The target is a DUF1934 domain-containing protein from Listeriaceae.

Target sequence: MSNKEKTPVQLRLRTISKQEMEEECTEMAASGVFYLDHTTGSRYLHYEEEQEAGVIRTVLKITDQEVLLMRSGAVNMRMHFFRERKRSTISVDYGAGKLMMESELLNIEEAYVQDEVFSGKIEFQYELLDRGVNIGLFDVSMILEEDKE

Starting binder sequence: MKKIKRYNDDTFYIEILAVYIFYARKYKKNPNDKKVKEIVEELEEALKEFRKGSKKAEELFFKVLKKLK

Predicted structure:
């Protein structure tokens, strides 16, 4: 029984960040791969970006219990969220040191459609904390469309 | 709402912010440390450029990372 089928996708990512009475909206596009592991139920999104210092690779893993984001490049970052409302950790390894921040996932919604082509939507909200004080709120929206070319 | 296009994932912003918070605390504990002051000022500029959607944010941040290694 096949339990993995990888789908090439075009990703459109939009984030709204709110800090100190300021709000920013940013958008990015990337090529990536989406797949569902039917054995575990895990959903995976892999995508790459180019930076001046090289290629940055991101892996997002979503399960019924957690959301894990790992970014590797000039800086390595790991965000480990729990779907239950509880405190989680973001780690940032920037070469000269490793920093830890607190965060909390507030909401995640997913929708996937497999007709003639695959499409998907992943939306989540998290807050960033410094010593227990909220220092930012982030709304992330990812739109996935199958890349048939 | 105006959209700012950028070539980096938003998680790049979290990377800059984490390093900034660490060095800003270090500067607050010792405001006479000129090396740390310079790092904090450069990171503030990188955050300012990021909020504008400028590619300079990436250049400034990586310049700071080189100084720290």
């Amino acid at each position: 029984m096949s339990n993995k089928e990888k789908t090439p996708v075009q990703l459109r990512l939009r984030t709204i960040s709110k800090q100190e009475m300021e709000e920013e909206c940013t958008e990015m596009a990337a090529s990536g791969v989406f797949y569902l592991d039917h054995t575990t139920g895990s959903r995976y999104l892999h995508y790459e970006e180019e930076q001046e210092a090289g290629v940055i690779r991101t892996v997002l893993k979503i399960t019924d219990q957690e959301v894990l984001l790992m970014r590797s490049g000039a800086v390595n970052m790991r965000m480990h969220f729990f779907r239950e409302r509880k405190r989680s950790t973001i780690s940032v390894d920037y070469g000269a040191g490793k920093l830890m921040m607190e965060s909390e996932l507030l909401n995640i919604e997913e929708a996937y459609v497999q007709d003639e082509v695959f499409s998907g939507k992943i939306e989540f909200q998290y807050e960033l904390l410094d010593r227990g004080v909220n220092i930012g709120l982030f709304d992330v929206s990812m739109i996935l469309e199958e890349d048939k070319e | 709402m105006k959209k700012i296009k950028r070539y980096n994932d938003d998680t790049f912003y979290i990377e800059i912010l984490a390093v900034y918070i660490f060095y800003a605390r270090k500067y607050k504990k010792n405001p006479n440390d000129k090396k740390v002051k310079e790092i904090v000022e450069e990171l503030e500029e990188a955050l300012k450029e990021f909020r504008k959607g400028s590619k300079k944010a990436e250049e400034l941040f990586f310049k700071v990372l080189k100084k720290l290694k």

All structures and outcomes described here are model predictions, and none comes from an experiment.

## Step 1: I4K+A18L+R51Y

In the starting binder, I4 grazes target C25 and E27, A18 in helix 1 rests on target V92 and M101, and R51 in helix 2 forms a salt bridge with target E24. The variant is predicted to bind far worse, so the starting design remains the incumbent, the best so far. No reliable pose emerges, and the effects of the replacements cannot be separated.

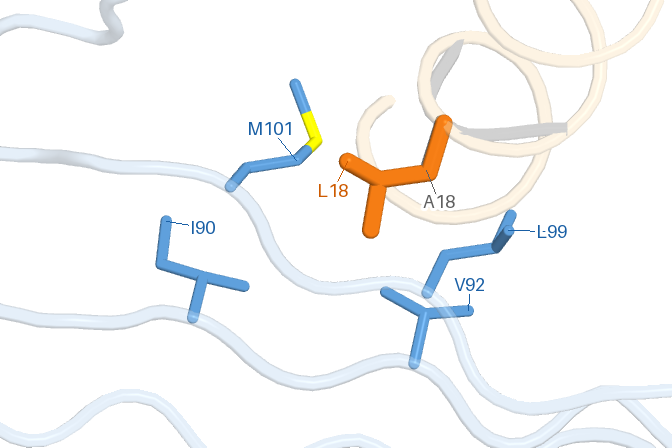
A18L overlaid on the earlier pose, with the old side chain gray, the new one orange, and target I90, V92, L99 and M101 blue. Each close-up shows one of several predicted models, with close polar atoms joined by dashes; the text follows the consensus of the predictions, so the two can differ.

## Step 2: M1V+R6Y+A18V

Binder M1 has no lasting contact, loop residue R6 lies against target T26, and A18 meets target V92 and M101. The variant ranks about the same and is not kept. V18 retains both partners, suggesting room for a slightly larger nonpolar group, while Y6 only brushes target C25 and E27. Elsewhere, binder I21 gains target M101 and I135, but binder D9 loses its salt bridge to target R71.

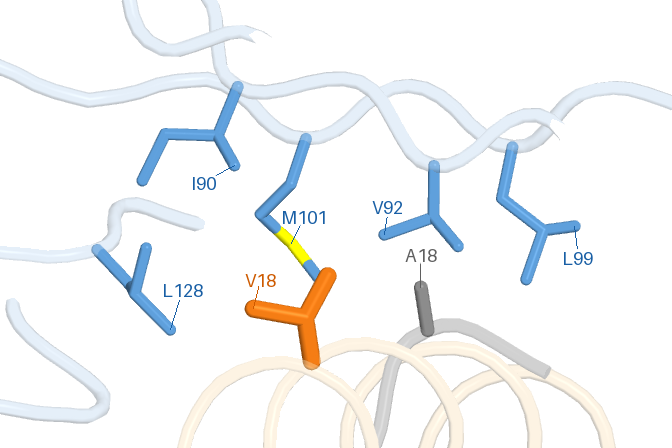
A18V among target I90, V92, L99, M101 and L128.

## Step 3: R51Y

Tyrosine now replaces binder R51, the partner of target E24, with no other change. This is computed to be strongly unfavorable, and the binder cannot be placed reliably. A neutral ring probably cannot substitute for the charge pair. R51Y alone could account for step 1, which therefore says little about I4K or A18L.

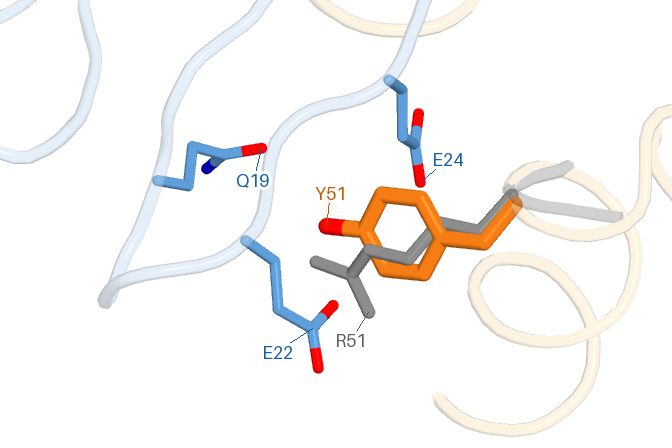
R51Y overlaid on the earlier pose, beside target Q19, E22 and E24.

## Step 4: K3D+D10E+T11N

Binder K3 skims target C25. At the start of helix 1, D10 touches target T15 and hydrogen-bonds to T26, while T11 sits against target L69, R71 and M77, hydrogen-bonding to the arginine. The variant ranks better and becomes the incumbent. E10 keeps the earlier contacts, adds a hydrogen bond to target S17 and reaches F138. N11 preserves the packing without the hydrogen bond, and D3 has no steady partner. Glutamate's longer reach may help, although its effect is not isolated.

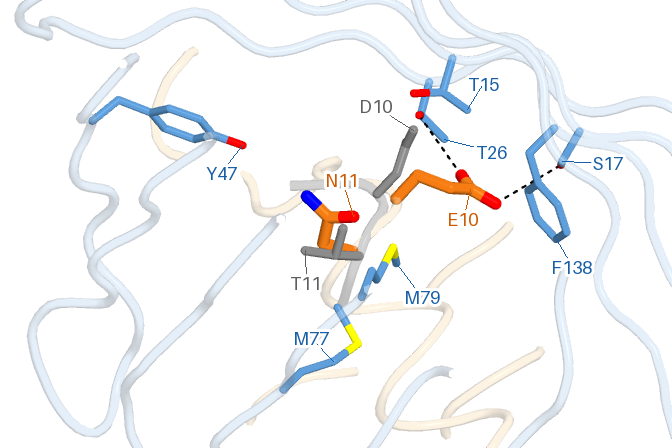
D10E+T11N with target T15, S17, T26, M77 and F138.

## Step 5: D9K+F50M+R51Q

Binder loop residue D9 touches target M28 and pairs with R71, close to the like-charged E49. Binder F50 rests on target T26, and R51 pairs with target E24. The combination is predicted to bind much worse, with no dependable pose. Removing both salt bridges is a plausible cause, though F50M may contribute.

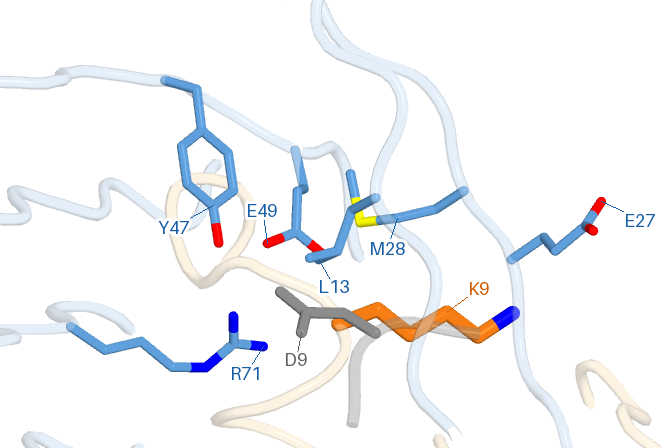
D9K overlaid on the earlier pose, near target M28, Y47, E49 and R71.

## Step 6: N8F

N8, in the binder loop before helix 1, makes only glancing contact with target T26. Phenylalanine is computed to be favorable and is carried forward. F8 itself merely brushes target T26, E27 and M28, but binder D9 gains a hydrogen bond to target Y47, and binder F12 settles against target Q51. The benefit may thus be indirect, arising from the loop's conformation.

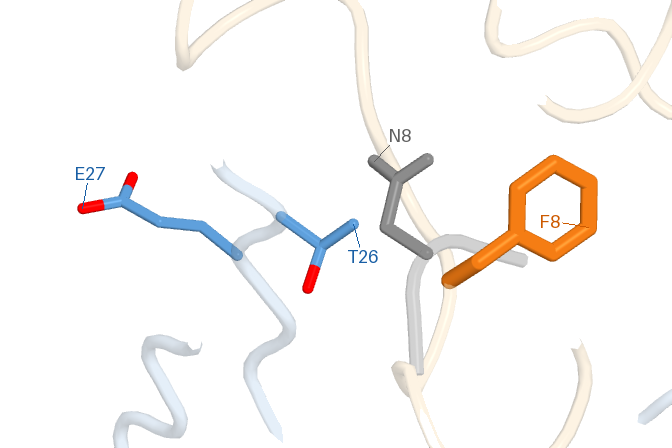
N8F beside target T26 and E27.

## Step 7: D9S+L17F+F62I

Binder D9 bonds to target Y47 and R71 and touches L13 and M28. Binder L17 grazes target Q19 and L128, while F62 in helix 3 covers target Q51, E52, A53 and A74. The variant ranks far worse and yields no trustworthy pose. A lost salt bridge, added bulk at position 17 or a missing aromatic face could each be responsible.

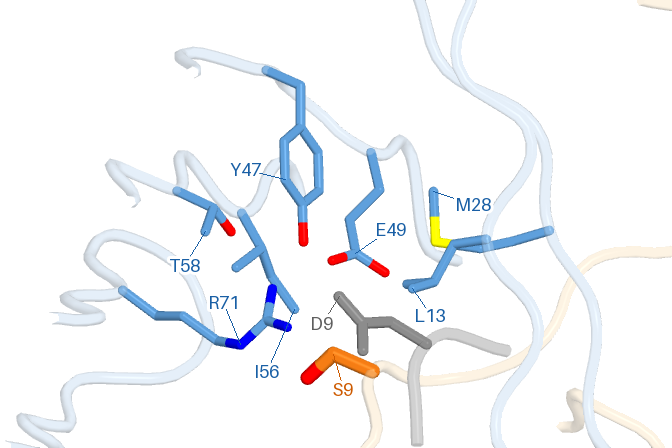
D9S with target L13, M28, Y47, E49 and R71.

## Step 8: R51E

In the incumbent, R51 forms a salt bridge with target E22 and lies along E24. Reversing its charge is predicted to make binding far worse, and the pose becomes uncertain. The likely reason is repulsion between the new carboxylate and these glutamates.

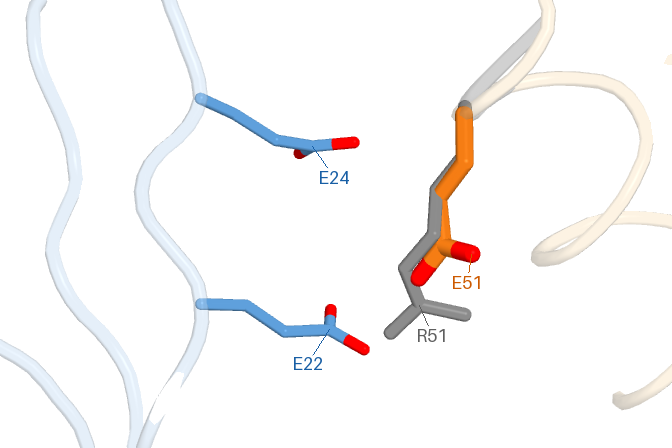
R51E overlaid on the earlier pose, next to target E22 and E24.

## Step 9: F22M+F50L+E59G

Binder F22 contacts target L99, F50 contacts target T26, and E59 makes a backbone hydrogen bond with target E52. Together the replacements are computed to be highly unfavorable, leaving no reliable pose. Losing the rings may loosen packing, and glycine may destabilize helix 3, but neither effect is tested separately.

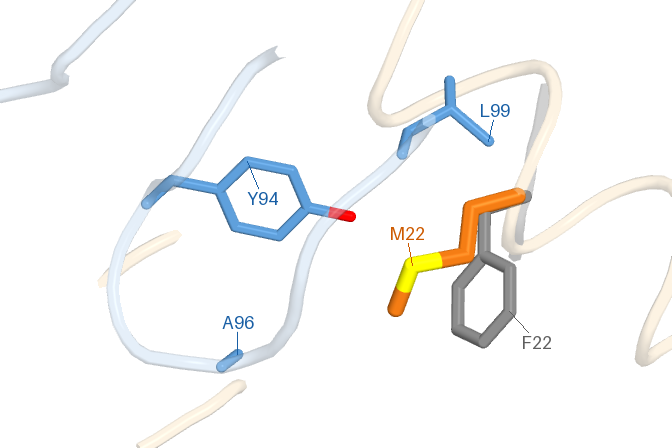
F22M near target Y94, A96 and L99.

## Step 10: K69N

K69, the binder's last residue, has no persistent contact with the target. The asparagine variant ranks far worse and cannot be placed with confidence. It removes a positive charge from a binder facing an acidic target, but the contacts do not explain the result.

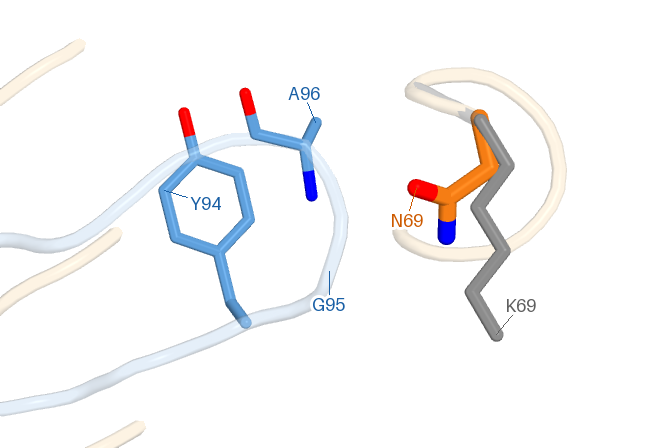
K69N overlaid on the earlier pose, with target Y94, G95 and A96.

## Step 11: F8W+F22Y+L68F

Binder F8 skims target T26 through M28, F22 rests on target L99, and L68 in helix 3 meets target Y94. The variant is predicted to bind much worse. W8 gains a backbone hydrogen bond to target T26, Y22 keeps its partner, and F68 adds target A96. However, binder E10 trades its hydrogen bonds to target S17 and T26 for one to Y126, and binder F12 leaves target Q51. The larger side chains may gain local contact at the expense of fit elsewhere.

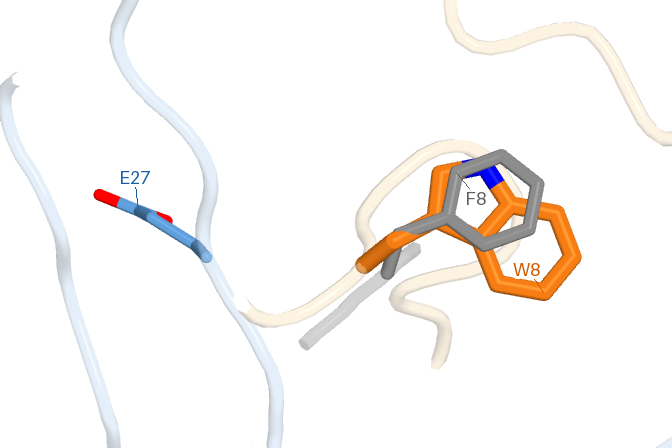
F8W beside target E27.

## Step 12: F12V+F22Y+E59R

Binder F12 lies against target Q51 and F22 against target L99, while E59 has its backbone hydrogen bond to target E52. This set ranks far worse, without a credible pose. F22Y is shared with step 11, which makes it a suspect, but other replacements accompany it both times.

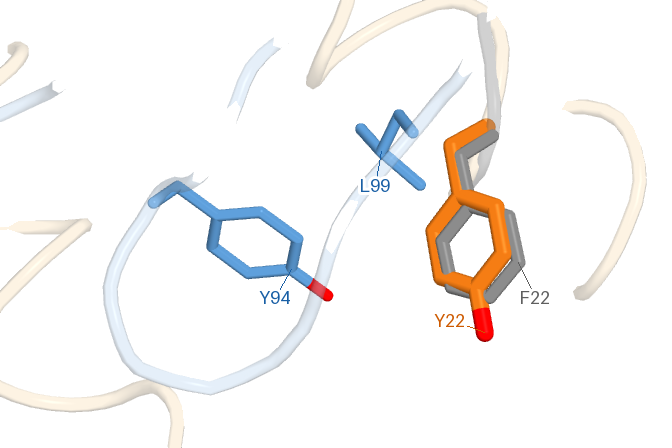
F22Y overlaid on the earlier pose, by target Y94 and L99.

## Step 13: Y7G+D9N+E10A

Binder Y7 grazes target E27 and M28. D9 bonds to target Y47 and R71 but sits near E49, while E10 bonds to target S17 and T26 but sits near E24. The variant is predicted to bind better and becomes the incumbent.

Binder G7 and F8 now form backbone-to-backbone hydrogen bonds with target E27, a strand residue. N9 hydrogen-bonds to target E49, and A10 keeps only target T15. Glycine's flexibility may let the loop align with the strand, while removing the carboxylates probably eases repulsion. Together these effects appear to outweigh the lost side-chain bonds, though no single replacement can be credited.

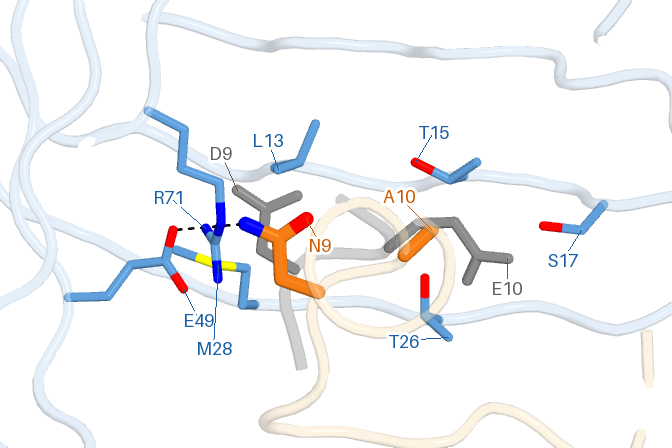
D9N+E10A with target T15, S17, T26, M28, E49 and R71.

## Step 14: R51E

In the new incumbent, R51 hydrogen-bonds to target Q19 and pairs with E24. Glutamate is again computed to be strongly unfavorable. The pose shifts and E51 scarcely reaches target E24, consistent with a repulsion that the revised loop cannot offset.

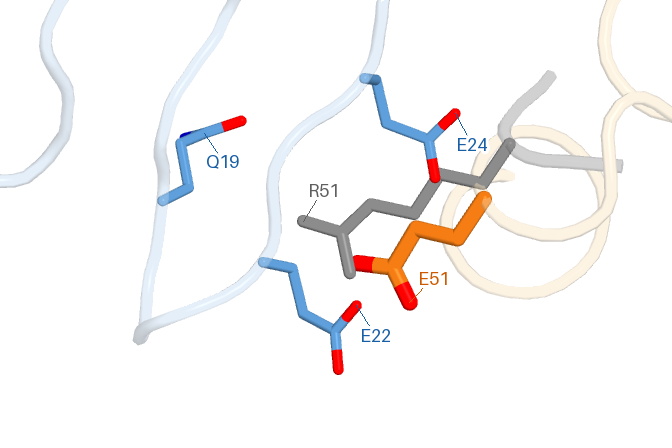
R51E with target Q19, E22 and E24.

## Step 15: R6Y+R25W+R51F

Binder R6, R25 and R51 form salt bridges with target E27, D130 and E24, respectively, and R25 also lies against the like-charged target R131. The aromatic variant ranks far worse. It adopts a different pose, with W25 on target M21 and no steady partner for Y6 or F51. The charge pairs probably help set the binder's orientation.

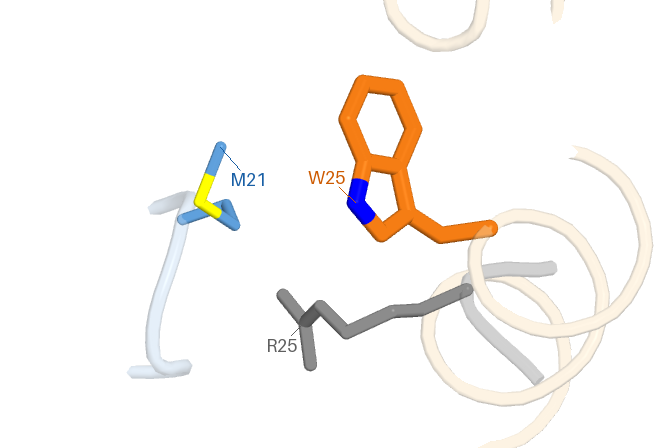
R25W near target M21, with the old binder overlaid on the new pose.

## Step 16: F62Y

Binder F62 sits against target Q51, A53 and A74. Tyrosine is predicted to bind about equally well, and the incumbent stays. Y62 preserves the packing and adds a hydrogen bond to target Q51, which may only repay the cost of taking its hydroxyl out of water.

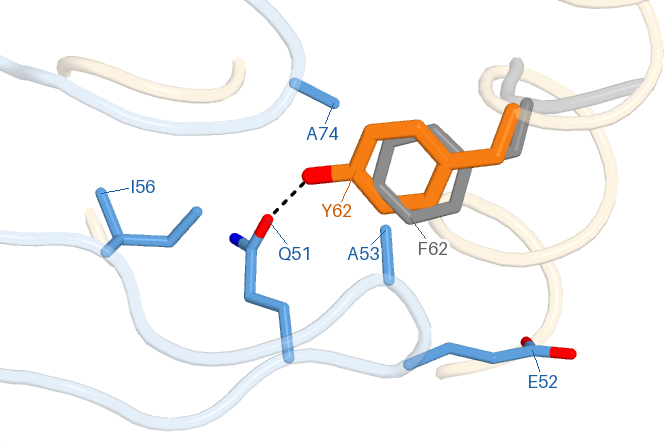
F62Y among target Q51, E52, A53 and A74.

## Step 17: A10L

Binder A10 rests on target T15. Leucine here is computed to be highly unfavorable. The pose shifts, L10 hardly meets T15, binder F8 loses its backbone bond to target E27, and binder I14 leaves target Y126. Since glutamate fits this position in earlier designs, the trouble is probably leucine's branched, nonpolar bulk among target hydroxyl groups rather than length alone.

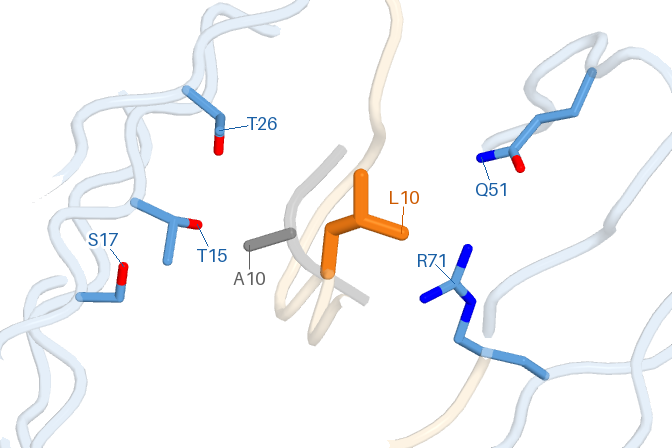
A10L with target T15, S17 and T26.

## Step 18: M1K+A10N+N11M

Binder M1 has no stable partner, A10 touches target T15, and N11 touches target R71 and M77. The variant ranks about level with the incumbent and is not adopted. K1 stays free, N10 adds target F138 and M11 adds target L69, while binder I14 loses target Y126. These gains and losses may cancel.

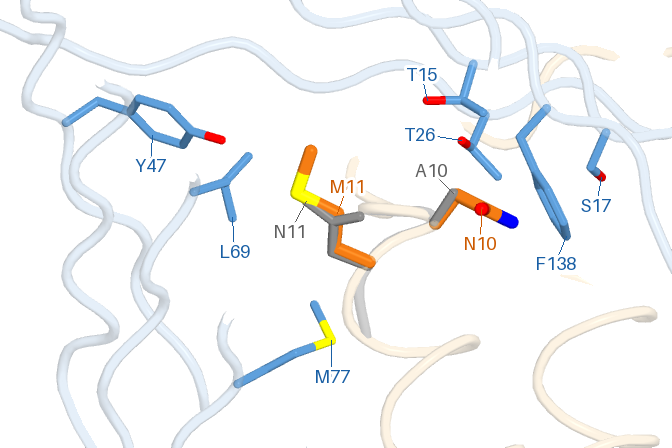
A10N+N11M with target T15, L69, M77 and F138.

## Step 19: E15K

E15, in binder helix 1, forms a salt bridge with target R71 and lies against V75 and M77. The lysine variant is predicted to bind far worse and has no dependable pose. It probably turns an attraction to the arginine into repulsion.

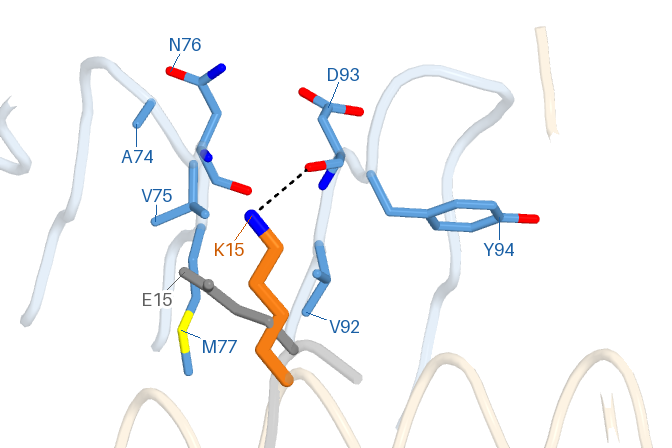
E15K near target A74, V75, M77 and Y94.

## Final design

The best design is the incumbent from step 13, which also carries forward changes from steps 4 and 6. It differs from the start by K3D+Y7G+N8F+D9N+D10A+T11N and is predicted to bind far better, with a confidently modelled interface.

Final binder sequence: MKDIKRGFNANFYIEILAVYIFYARKYKKNPNDKKVKEIVEELEEALKEFRKGSKKAEELFFKVLKKLK

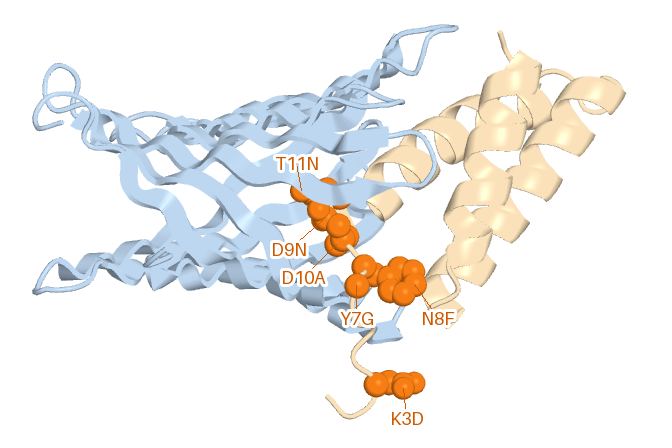
The final complex, with the target pale blue, the binder pale orange and side chains that differ from the start as orange spheres.

## What the predictions favor

The clearest preference is for complementary charge: arginine at binder position 51, facing target E22 and E24, and glutamate at position 15, facing target R71. Single replacements support both. Binder R6 and R25 add salt bridges to target E27 and D130, although R6 can be lost without evident cost in one combination.

The modelled nonpolar interface uses binder I14, A18, V19 and F22 against target M77, M79, V92, L99, M101 and F138, with binder Y23, F61, L65 and L68 around target V75 and Y94. These positions are not tested singly. Binder position 62 accepts phenylalanine or tyrosine.

Near the start of binder helix 1, the predictions favor phenylalanine at position 8 and a loop whose backbone pairs with the target strand at C25 and E27. The best arrangement combines glycine at 7 with uncharged residues at 9 and 10, the latter small or polar.

The predictions disfavor reversing the charge at binder position 15 or 51, an aromatic residue at 51, leucine at 10 and, for unclear reasons, asparagine in place of the terminal lysine. Extra contacts from larger side chains do not by themselves improve predicted binding.